# Designing an antibody Fv against a Ruminococcus excisionase-family protein

The target, an excisionase-family DNA binding domain-containing protein from Ruminococcus (possibly one domain of it): MRKNKTKDMYRMMFPNYPDVVTVKEVSEMLHLSTKKVYQLVKANRIERIPCGRIIKITKTAVISFVLQSAQESGDSSV

The starting Fv, its heavy (HC) and light (LC) chains each numbered sequentially: VH: EVQLVESGGGLVQPGKSLKLSCEASGFTISDYSMHWVRQAPGRGLESVAYINGEGGYTKYADAVKGRFTVSRDNAKNLLFLQMNILKSEDTAMYYCARPFPPFGYWGQGTMVTVSS VL: DIQMTQSPSSLPASLGDRVTINCQASQDIFGAFNWYQQKPGKAPKLLIYYALILIDGVPSRFSGSGSGRDSSFTISSLESEDIGSYYCQQFVSRPFTFGPGTKLEIK

Co-folded model of the target and the binder:
Amino acid sequence: MRKNKTKDMYRMMFPNYPDVVTVKEVSEMLHLSTKKVYQLVKANRIERIPCGRIIKITKTAVISFVLQSAQESGDSSV
Amino acid sequence: EVQLVESGGGLVQPGKSLKLSCEASGFTISDYSMHWVRQAPGRGLESVAYINGEGGYTKYADAVKGRFTVSRDNAKNLLFLQMNILKSEDTAMYYCARPFPPFGYWGQGTMVTVSS
Amino acid sequence: DIQMTQSPSSLPASLGDRVTINCQASQDIFGAFNWYQQKPGKAPKLLIYYALILIDGVPSRFSGSGSGRDSSFTISSLESEDIGSYYCQQFVSRPFTFGPGTKLEIK
Repeated sequence: MRKNKTKDMYRMMFPNYPDVVTVKEVSEMLHLSTKKVYQLVKANRIERIPCGRIIKITKTAVISFVLQSAQESGDSSV
Repeated sequence: EVQLVESGGGLVQPGKSLKLSCEASGFTISDYSMHWVRQAPGRGLESVAYINGEGGYTKYADAVKGRFTVSRDNAKNLLFLQMNILKSEDTAMYYCARPFPPFGYWGQGTMVTVSS
Repeated sequence: DIQMTQSPSSLPASLGDRVTINCQASQDIFGAFNWYQQKPGKAPKLLIYYALILIDGVPSRFSGSGSGRDSSFTISSLESEDIGSYYCQQFVSRPFTFGPGTKLEIK
């Protein structure tokens, strides 16, 4: 993955969402159920902000998860 | 292995109804929003319907609003498309698809032909 | 619904050519474009996610760019296996809509 394209993705993706998002917002962003988002956070697949009872997630962590997921799906049309 | 398999297509007369099914395997369908997409012979791709993981949020293309209903049975890992008041312009290959990464999981399609 | 346009609708090209397909949305979609390849008789295959991200396993000769309302898709050196139809898609407003497609043919 080219460094310039990676920096562009962090800069441009999800501009209509805030820098810190809730589980509900991640569910909307990624087309996942809220249950699935909680599971991904618990499994450390999506990094949470490390304090508080209410789960908060940086947009950067969401984008990192998406980029990793795109690399894992390279032959999905078969 | 993630797979999506559509079924229930066939030849049907205008004005009649047909129900399509999509069986998901290799993943838990309730974790994902799901999508129906169709393609008329020799034509491009056209979105039909969207449903969220819980089934409470649905959206439809204008051409099918009021006639088609998307639904899911999460316990059975099934997605459905109820198609009522079928028209000749509904003739198409119908695909179910999972829109989230890994992206690009599509079924093989099921053909619906609406003809007198 | 968000309308998508693509140009050209048909693209005859020679092996080794650089090929570019353009897509425009009827409103700002924040660069949220996907690009698909479809071979005859097959389901579509996702190539590019969010205008820029090349899906793993997709040849590096494919690339994309885009922001706001516009995206372009490029094949740097056309190969015979690249024949097929190419579709852009927006994924901001549900249901997600596709461009009308571009048929890529070897001349």

Every structure and binding outcome here comes from computational prediction, not measurement.

## HC Tyr50His and Phe103Leu

Problem: Are HC Tyr50His and Phe103Leu good or bad for binding?

Solution: Very bad, by prediction. HC Tyr50 in CDR-H2 hydrogen-bonds to target His31, while HC Phe103 has no stable target contact. With both replaced, the Fv cannot be placed reliably. The starting design remains the template, the best design so far.

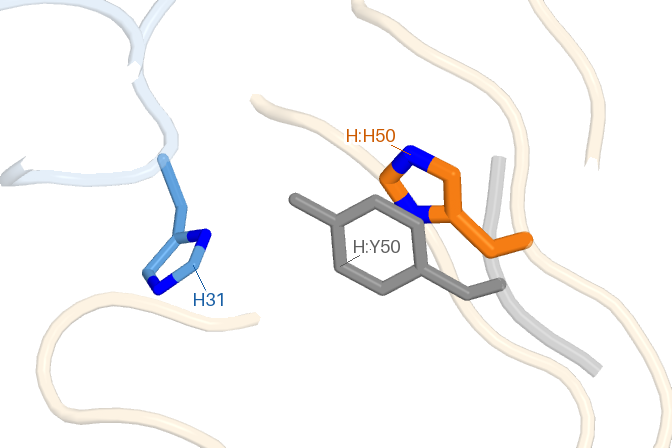
HC Tyr50His beside target His31, with the old side chain gray, the new one orange and the target blue. Throughout, dashed lines are the polar contacts of just the one model drawn; the text follows the consensus of the predictions, so the two can differ.

## HC Tyr50Gln; LC Leu52Val

Problem: Would ordering this pair give me a better binder?

Solution: No, a worse one is predicted. HC Gln50 drops the hydrogen bond to target His31, and the shorter LC Val52 keeps target Met9 but loses Met12. Either loss could matter.

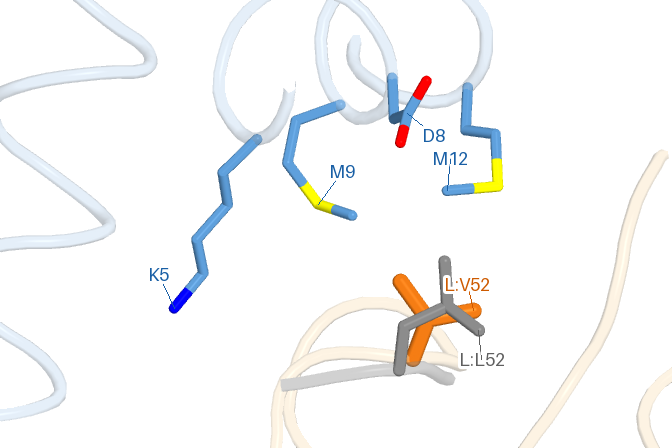
LC Leu52Val near target Met9 and Met12.

## HC Pro101Leu; LC Tyr50Ile, Asp56Glu and Phe96Asp

Problem: Determine whether binding rises after these substitutions.

Solution: No, predicted binding falls. LC Ile50 lacks tyrosine's hydrogen bond to the target Phe14 backbone, LC Glu56 trades a backbone bond with target Ala70 for a bond to Gly74, and LC Asp96 leaves target His31. HC residue 101 shifts from target Ser69 to Phe65. No single cause is isolated.

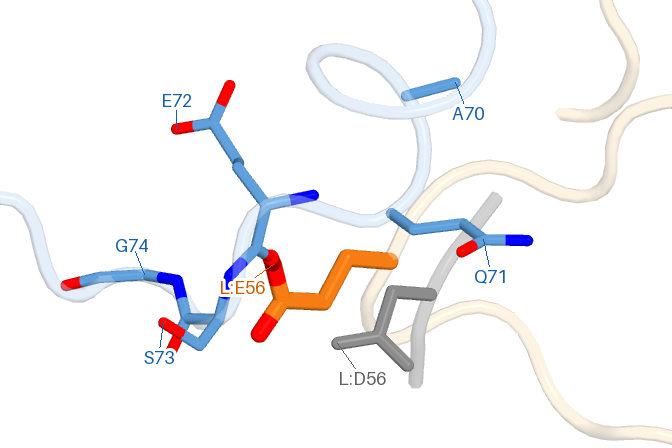
LC Asp56Glu beside target Ala70 through Gly74.

## HC Ser33Leu and Pro102Tyr

Problem: Does binding survive HC Ser33Leu and Pro102Tyr intact?

Solution: No, it is predicted to weaken. HC Leu33 still rests against target His31 but loses serine's backbone hydrogen bond to it. HC Tyr102 gains target Ala70, apparently too little compensation, and LC Ile53 loses target Met13.

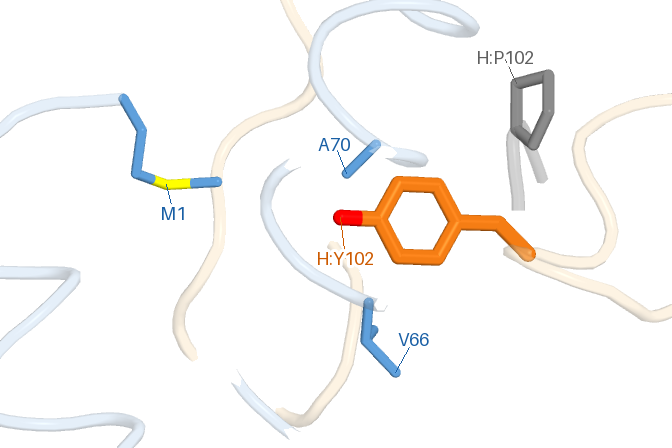
HC Pro102Tyr near target Val66 and Ala70, with the old binder overlaid on the new pose.

## HC Pro101Tyr; LC Tyr49Lys, Ile53Thr and Arg94Tyr

Problem: Where does this variant land relative to the template?

Solution: Far below it in predicted binding, with no dependable pose. In the template, LC Tyr49 covers target Val66 and LC Ile53 meets target Met9, Met13 and Leu67. Lysine and threonine plausibly suit this greasy surface poorly, though the new tyrosines may contribute.

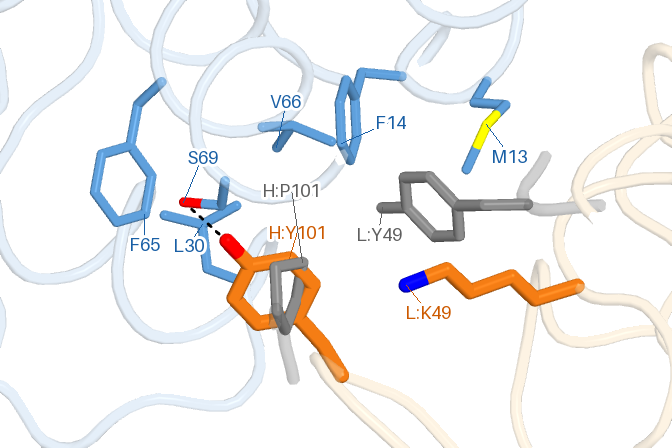
HC Pro101Tyr and LC Tyr49Lys near target Phe65, Val66 and Ser69.

## HC Asp31Glu and Tyr105Met; LC Phe30Met and Ile53Leu

Problem: Is this set an upgrade for binding?

Solution: No, it is a large predicted downgrade. The template's HC Asp31 pairs backbones with target Ser33 and forms a salt bridge with Lys36, while LC Phe30 lies on target Pro15 and Asn16. Although two substitutions are conservative, no trustworthy complex emerges to show what fails.

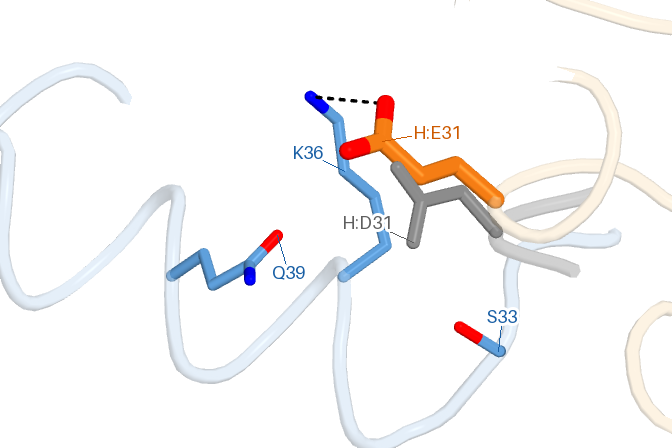
HC Asp31Glu near target Ser33, Lys36 and Gln39.

## HC Ser30Arg and Asp31Asn; LC Ile53Lys and Ile55Phe

Problem: Is this combination good or bad for binding?

Solution: Very bad in the model, which finds no convincing pose. The HC substitutions remove an acid and add a positive charge near target Lys35 and Lys36, while LC Lys53 puts charge where isoleucine meets target methionines. Both mismatches are plausible causes.

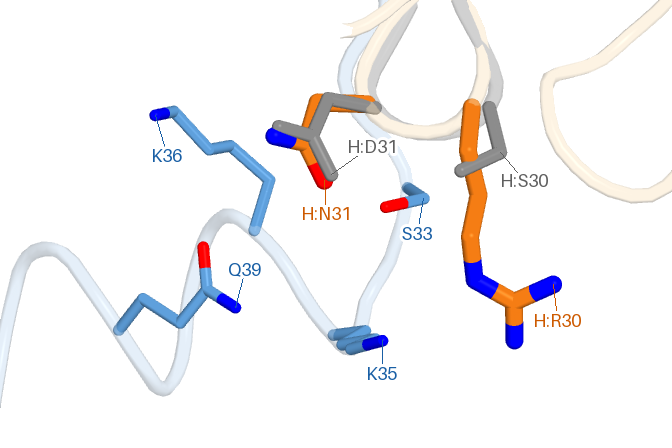
HC Asp31Asn and Ser30Arg near target Lys35 and Lys36, overlaid on the template's pose.

## LC Val92Phe and Arg94Leu

Problem: Would ordering LC Val92Phe and Arg94Leu give me a better binder?

Solution: Yes, a better one is predicted, and it becomes the template. The contacts do not explain why. In CDR-L3, LC Phe92 only grazes target Asn16, and LC Leu94 gives up arginine's hydrogen bonds to target His31 and the Glu28 backbone.

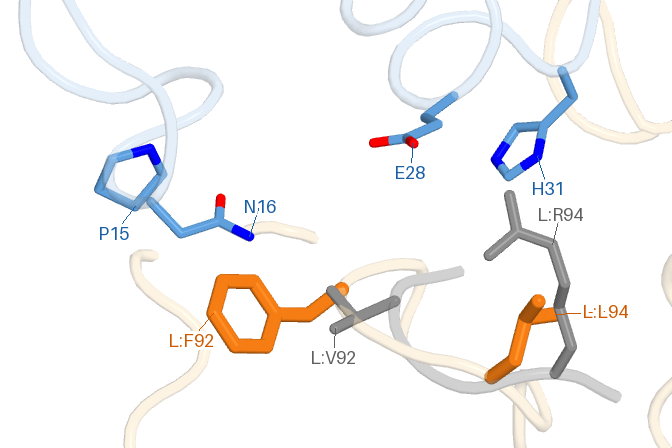
LC Arg94Leu and Val92Phe near target Pro15, Asn16, Glu28 and His31.

## HC Thr28Asp, Gly53Pro and Pro99Asp; LC Phe30Tyr

Problem: Determine whether binding rises after these four substitutions.

Solution: Yes, predicted binding rises, and all four carry forward. Three largely idle HC positions engage: Asp28 forms a salt bridge with target Lys35, Pro53 nestles against target Leu32 and Ser33, and Asp99 hydrogen-bonds to target His31. LC Tyr30 keeps target Pro15. Together, these gains seem to outweigh losing the HC Asp31 salt bridge and the HC Tyr50 hydrogen bond.

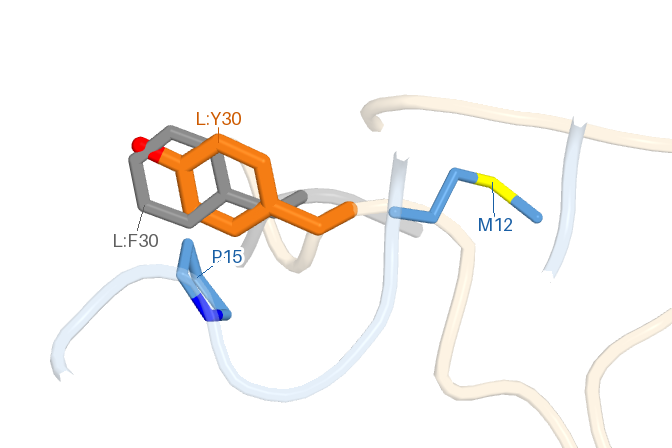
LC Phe30Tyr near target Met12 and Pro15.

## HC Asp99Gly and Pro101Lys

Problem: Does binding survive HC Asp99Gly and Pro101Lys intact?

Solution: No, modelled binding weakens sharply. In CDR-H3, glycine removes the side chain that bonds to target His31, and HC Ser33 also loosens its hold there. HC Lys101 adds hydrogen bonds to target Ser69, which apparently cannot compensate.

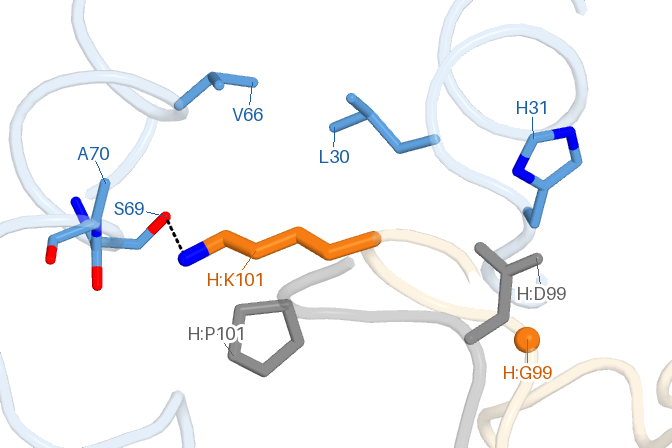
HC Pro101Lys and Asp99Gly near target His31 and Ser69.

## HC Asp31Glu and Pro53Asp

Problem: Where does this pair land relative to the template?

Solution: Far below it by prediction, without a reliable pose. HC Asp31 and Pro53 both meet target Ser33 in the template. A longer acid, or a charge replacing the packed proline ring, may upset that close fit.

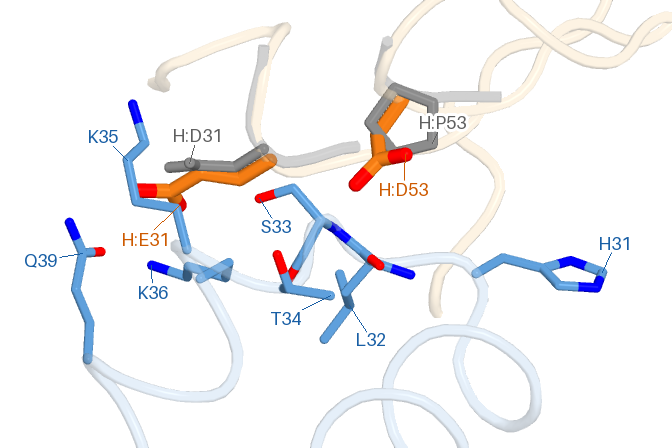
HC Asp31Glu and Pro53Asp near target Leu32, Ser33 and Lys36, overlaid on the template's pose.

## HC Pro101Leu; LC Phe96Tyr

Problem: Is this pair an upgrade for binding?

Solution: Yes, it is a predicted upgrade and the new template. HC Leu101 lies against target Ser69 and Ala70, where proline only brushes Ser69. LC Tyr96 keeps its ring on target His31 and adds a hydrogen bond. HC Ser30 and Asp31 also gain bonds to target Lys35 and Lys36. Leucine's earlier appearance in a losing variant suggests that its companions matter.

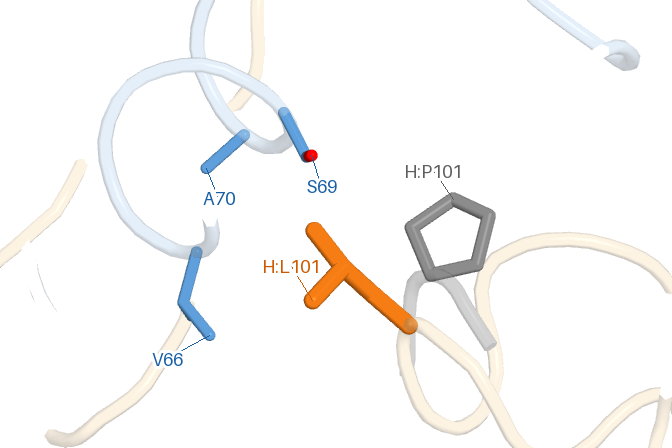
HC Pro101Leu near target Val66, Ser69 and Ala70.

## HC Tyr32Glu, Ser33Leu and Tyr50Leu; LC Tyr50Ile

Problem: Are these substitutions good or bad for binding?

Solution: Very bad, as computed, and the pose becomes uncertain. Three tyrosines disappear: HC Tyr32 from target Leu32, HC Tyr50 from target His31, and LC Tyr50 from target Met9, Met12 and Met13. Losing so much aromatic surface while crowding HC position 33 probably undermines both chains' grip.

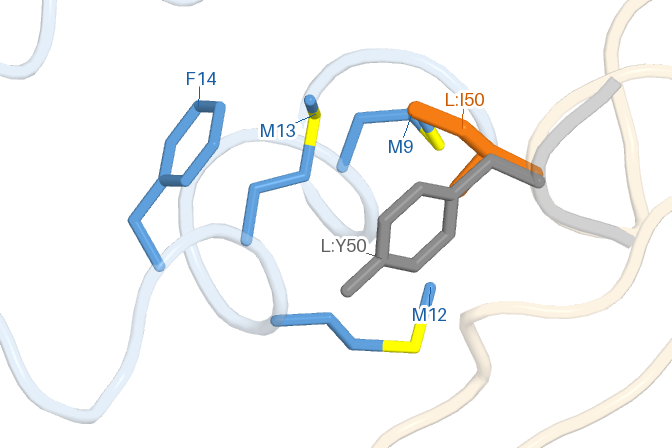
LC Tyr50Ile near target Met9, Met12 and Met13, overlaid on the template's pose.

## LC Ala32Asn and Leu52Lys

Problem: Would ordering LC Ala32Asn and Leu52Lys give me a better binder?

Solution: No, a worse one is expected. LC Lys52 gains a salt bridge with target Asp8 but loses Met9, suggesting that nonpolar packing is worth more here. LC position 32 has no stable contact either way, but LC Leu94 and Tyr96 lose their packing against target His31.

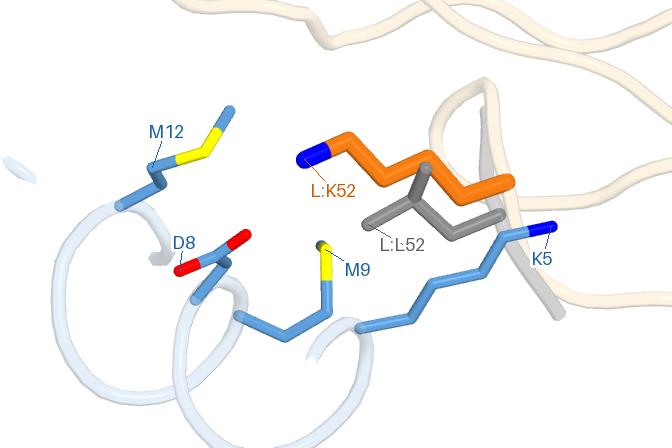
LC Leu52Lys near target Lys5, Asp8 and Met9.

## HC Ser33Gln and Leu101Gly

Problem: Determine whether binding rises after HC Ser33Gln and Leu101Gly.

Solution: No, predicted binding falls steeply. HC Gln33 hydrogen-bonds to target His31 but no longer holds its backbone. HC Gly101 lacks a side chain to cover target Ser69 and Ala70, and may also loosen CDR-H3.

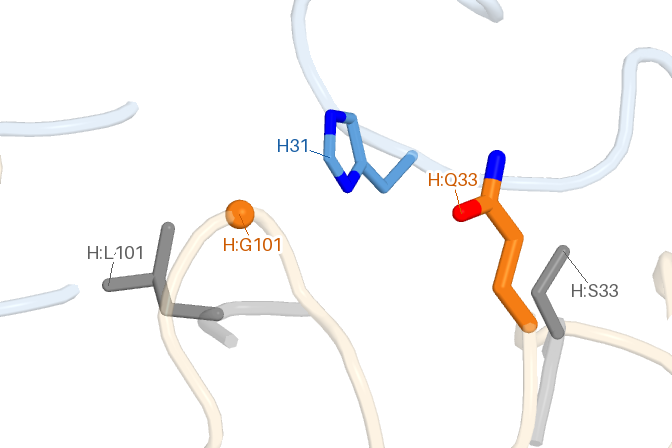
HC Leu101Gly and Ser33Gln near target His31, with the old binder overlaid on the new pose.

## LC Tyr49Asn and Tyr96Trp

Problem: Does binding survive LC Tyr49Asn and Tyr96Trp intact?

Solution: No, it weakens in the prediction. In the framework, the smaller LC Asn49 loses target Val66. LC Trp96 loses both the hydrogen bond and the packing with target His31, perhaps because its double ring fits poorly.

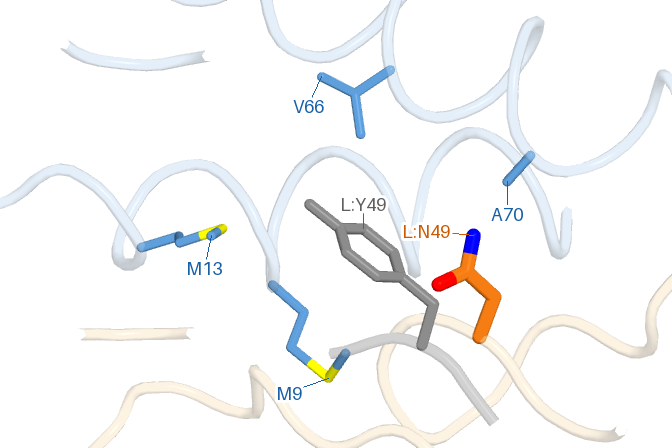
LC Tyr49Asn near target Val66 and Ala70.

## HC Asp28Val and Ser30Phe; LC Ile55Gln and Tyr96Phe

Problem: Where does this variant land relative to the template?

Solution: Far below it in predicted binding. Nonpolar HC Val28 and Phe30 cannot keep the bonds to target Lys35. LC Gln55 leaves target Ala70, and LC Phe96 still touches target His31 but has no hydroxyl to bond with it. The losses likely add up.

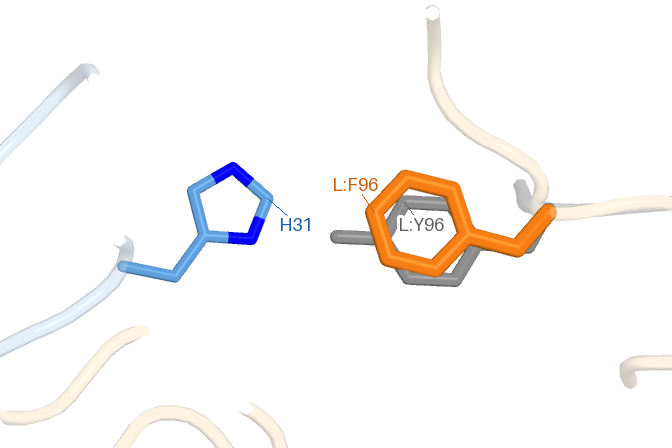
LC Tyr96Phe beside target His31.

## HC Ser30Asp and Asp99Pro; LC Leu52Tyr and Leu54Phe

Problem: Is this combination an upgrade for binding?

Solution: No, it is a large predicted downgrade. HC Pro99 abandons target His31, and LC Phe54 loses a backbone bond to target Gln71. HC Asp30 gains a salt bridge with target Lys35 as HC Asp28 loses its own. The whole pose shifts, obscuring individual effects.

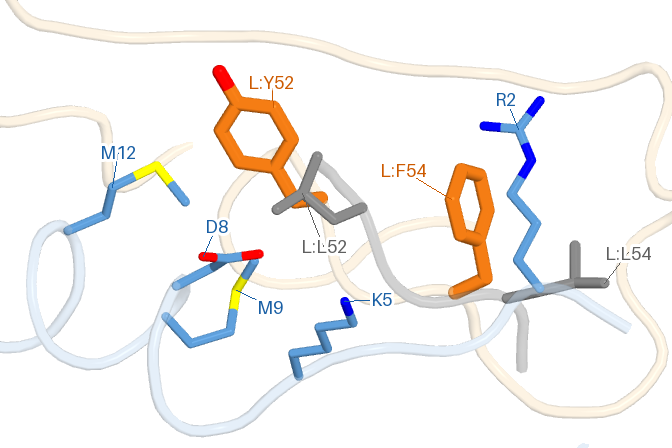
LC Leu52Tyr and Leu54Phe near target Arg2, Met9 and Met12.

## What this target wants

The best design carries HC Thr28Asp, Gly53Pro, Pro99Asp and Pro101Leu with LC Phe30Tyr, Val92Phe, Arg94Leu and Phe96Tyr. It is predicted to bind far better than the start, through a confidently modelled interface.

Its sequence: VH: EVQLVESGGGLVQPGKSLKLSCEASGFDISDYSMHWVRQAPGRGLESVAYINPEGGYTKYADAVKGRFTVSRDNAKNLLFLQMNILKSEDTAMYYCARDFLPFGYWGQGTMVTVSS VL: DIQMTQSPSSLPASLGDRVTINCQASQDIYGAFNWYQQKPGKAPKLLIYYALILIDGVPSRFSGSGSGRDSSFTISSLESEDIGSYYCQQFFSLPYTFGPGTKLEIK

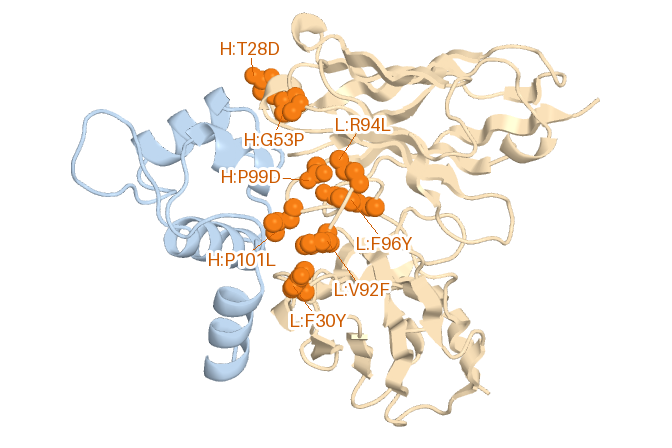
The final complex, with the target pale blue, the binder pale orange and substituted side chains as orange spheres.

Because substitutions always come in groups, these preferences are inferences. Around target His31, the predictions favor a small HC Ser33 for backbone pairing, HC Asp99 and LC Tyr96 for hydrogen bonds, and HC Tyr32, Tyr50 and Pro53 for packing along that loop. Opposite target Lys35 and Lys36, they favor short acids at HC 28 and 31, with serine at HC 30.

On the target's nonpolar helical surface, they favor HC Phe100 and Leu101 with aromatic LC Tyr49 and Tyr50 and aliphatic LC Leu52, Ile53 and Ile55. LC Asp56 holds the adjoining target backbone.

The predictions disfavor lysine or small polar residues in that LC patch, larger residues at HC 33, replacing HC Asp31 even with glutamate, and giving up the bonds that HC Ser33 and Asp99 make to target His31.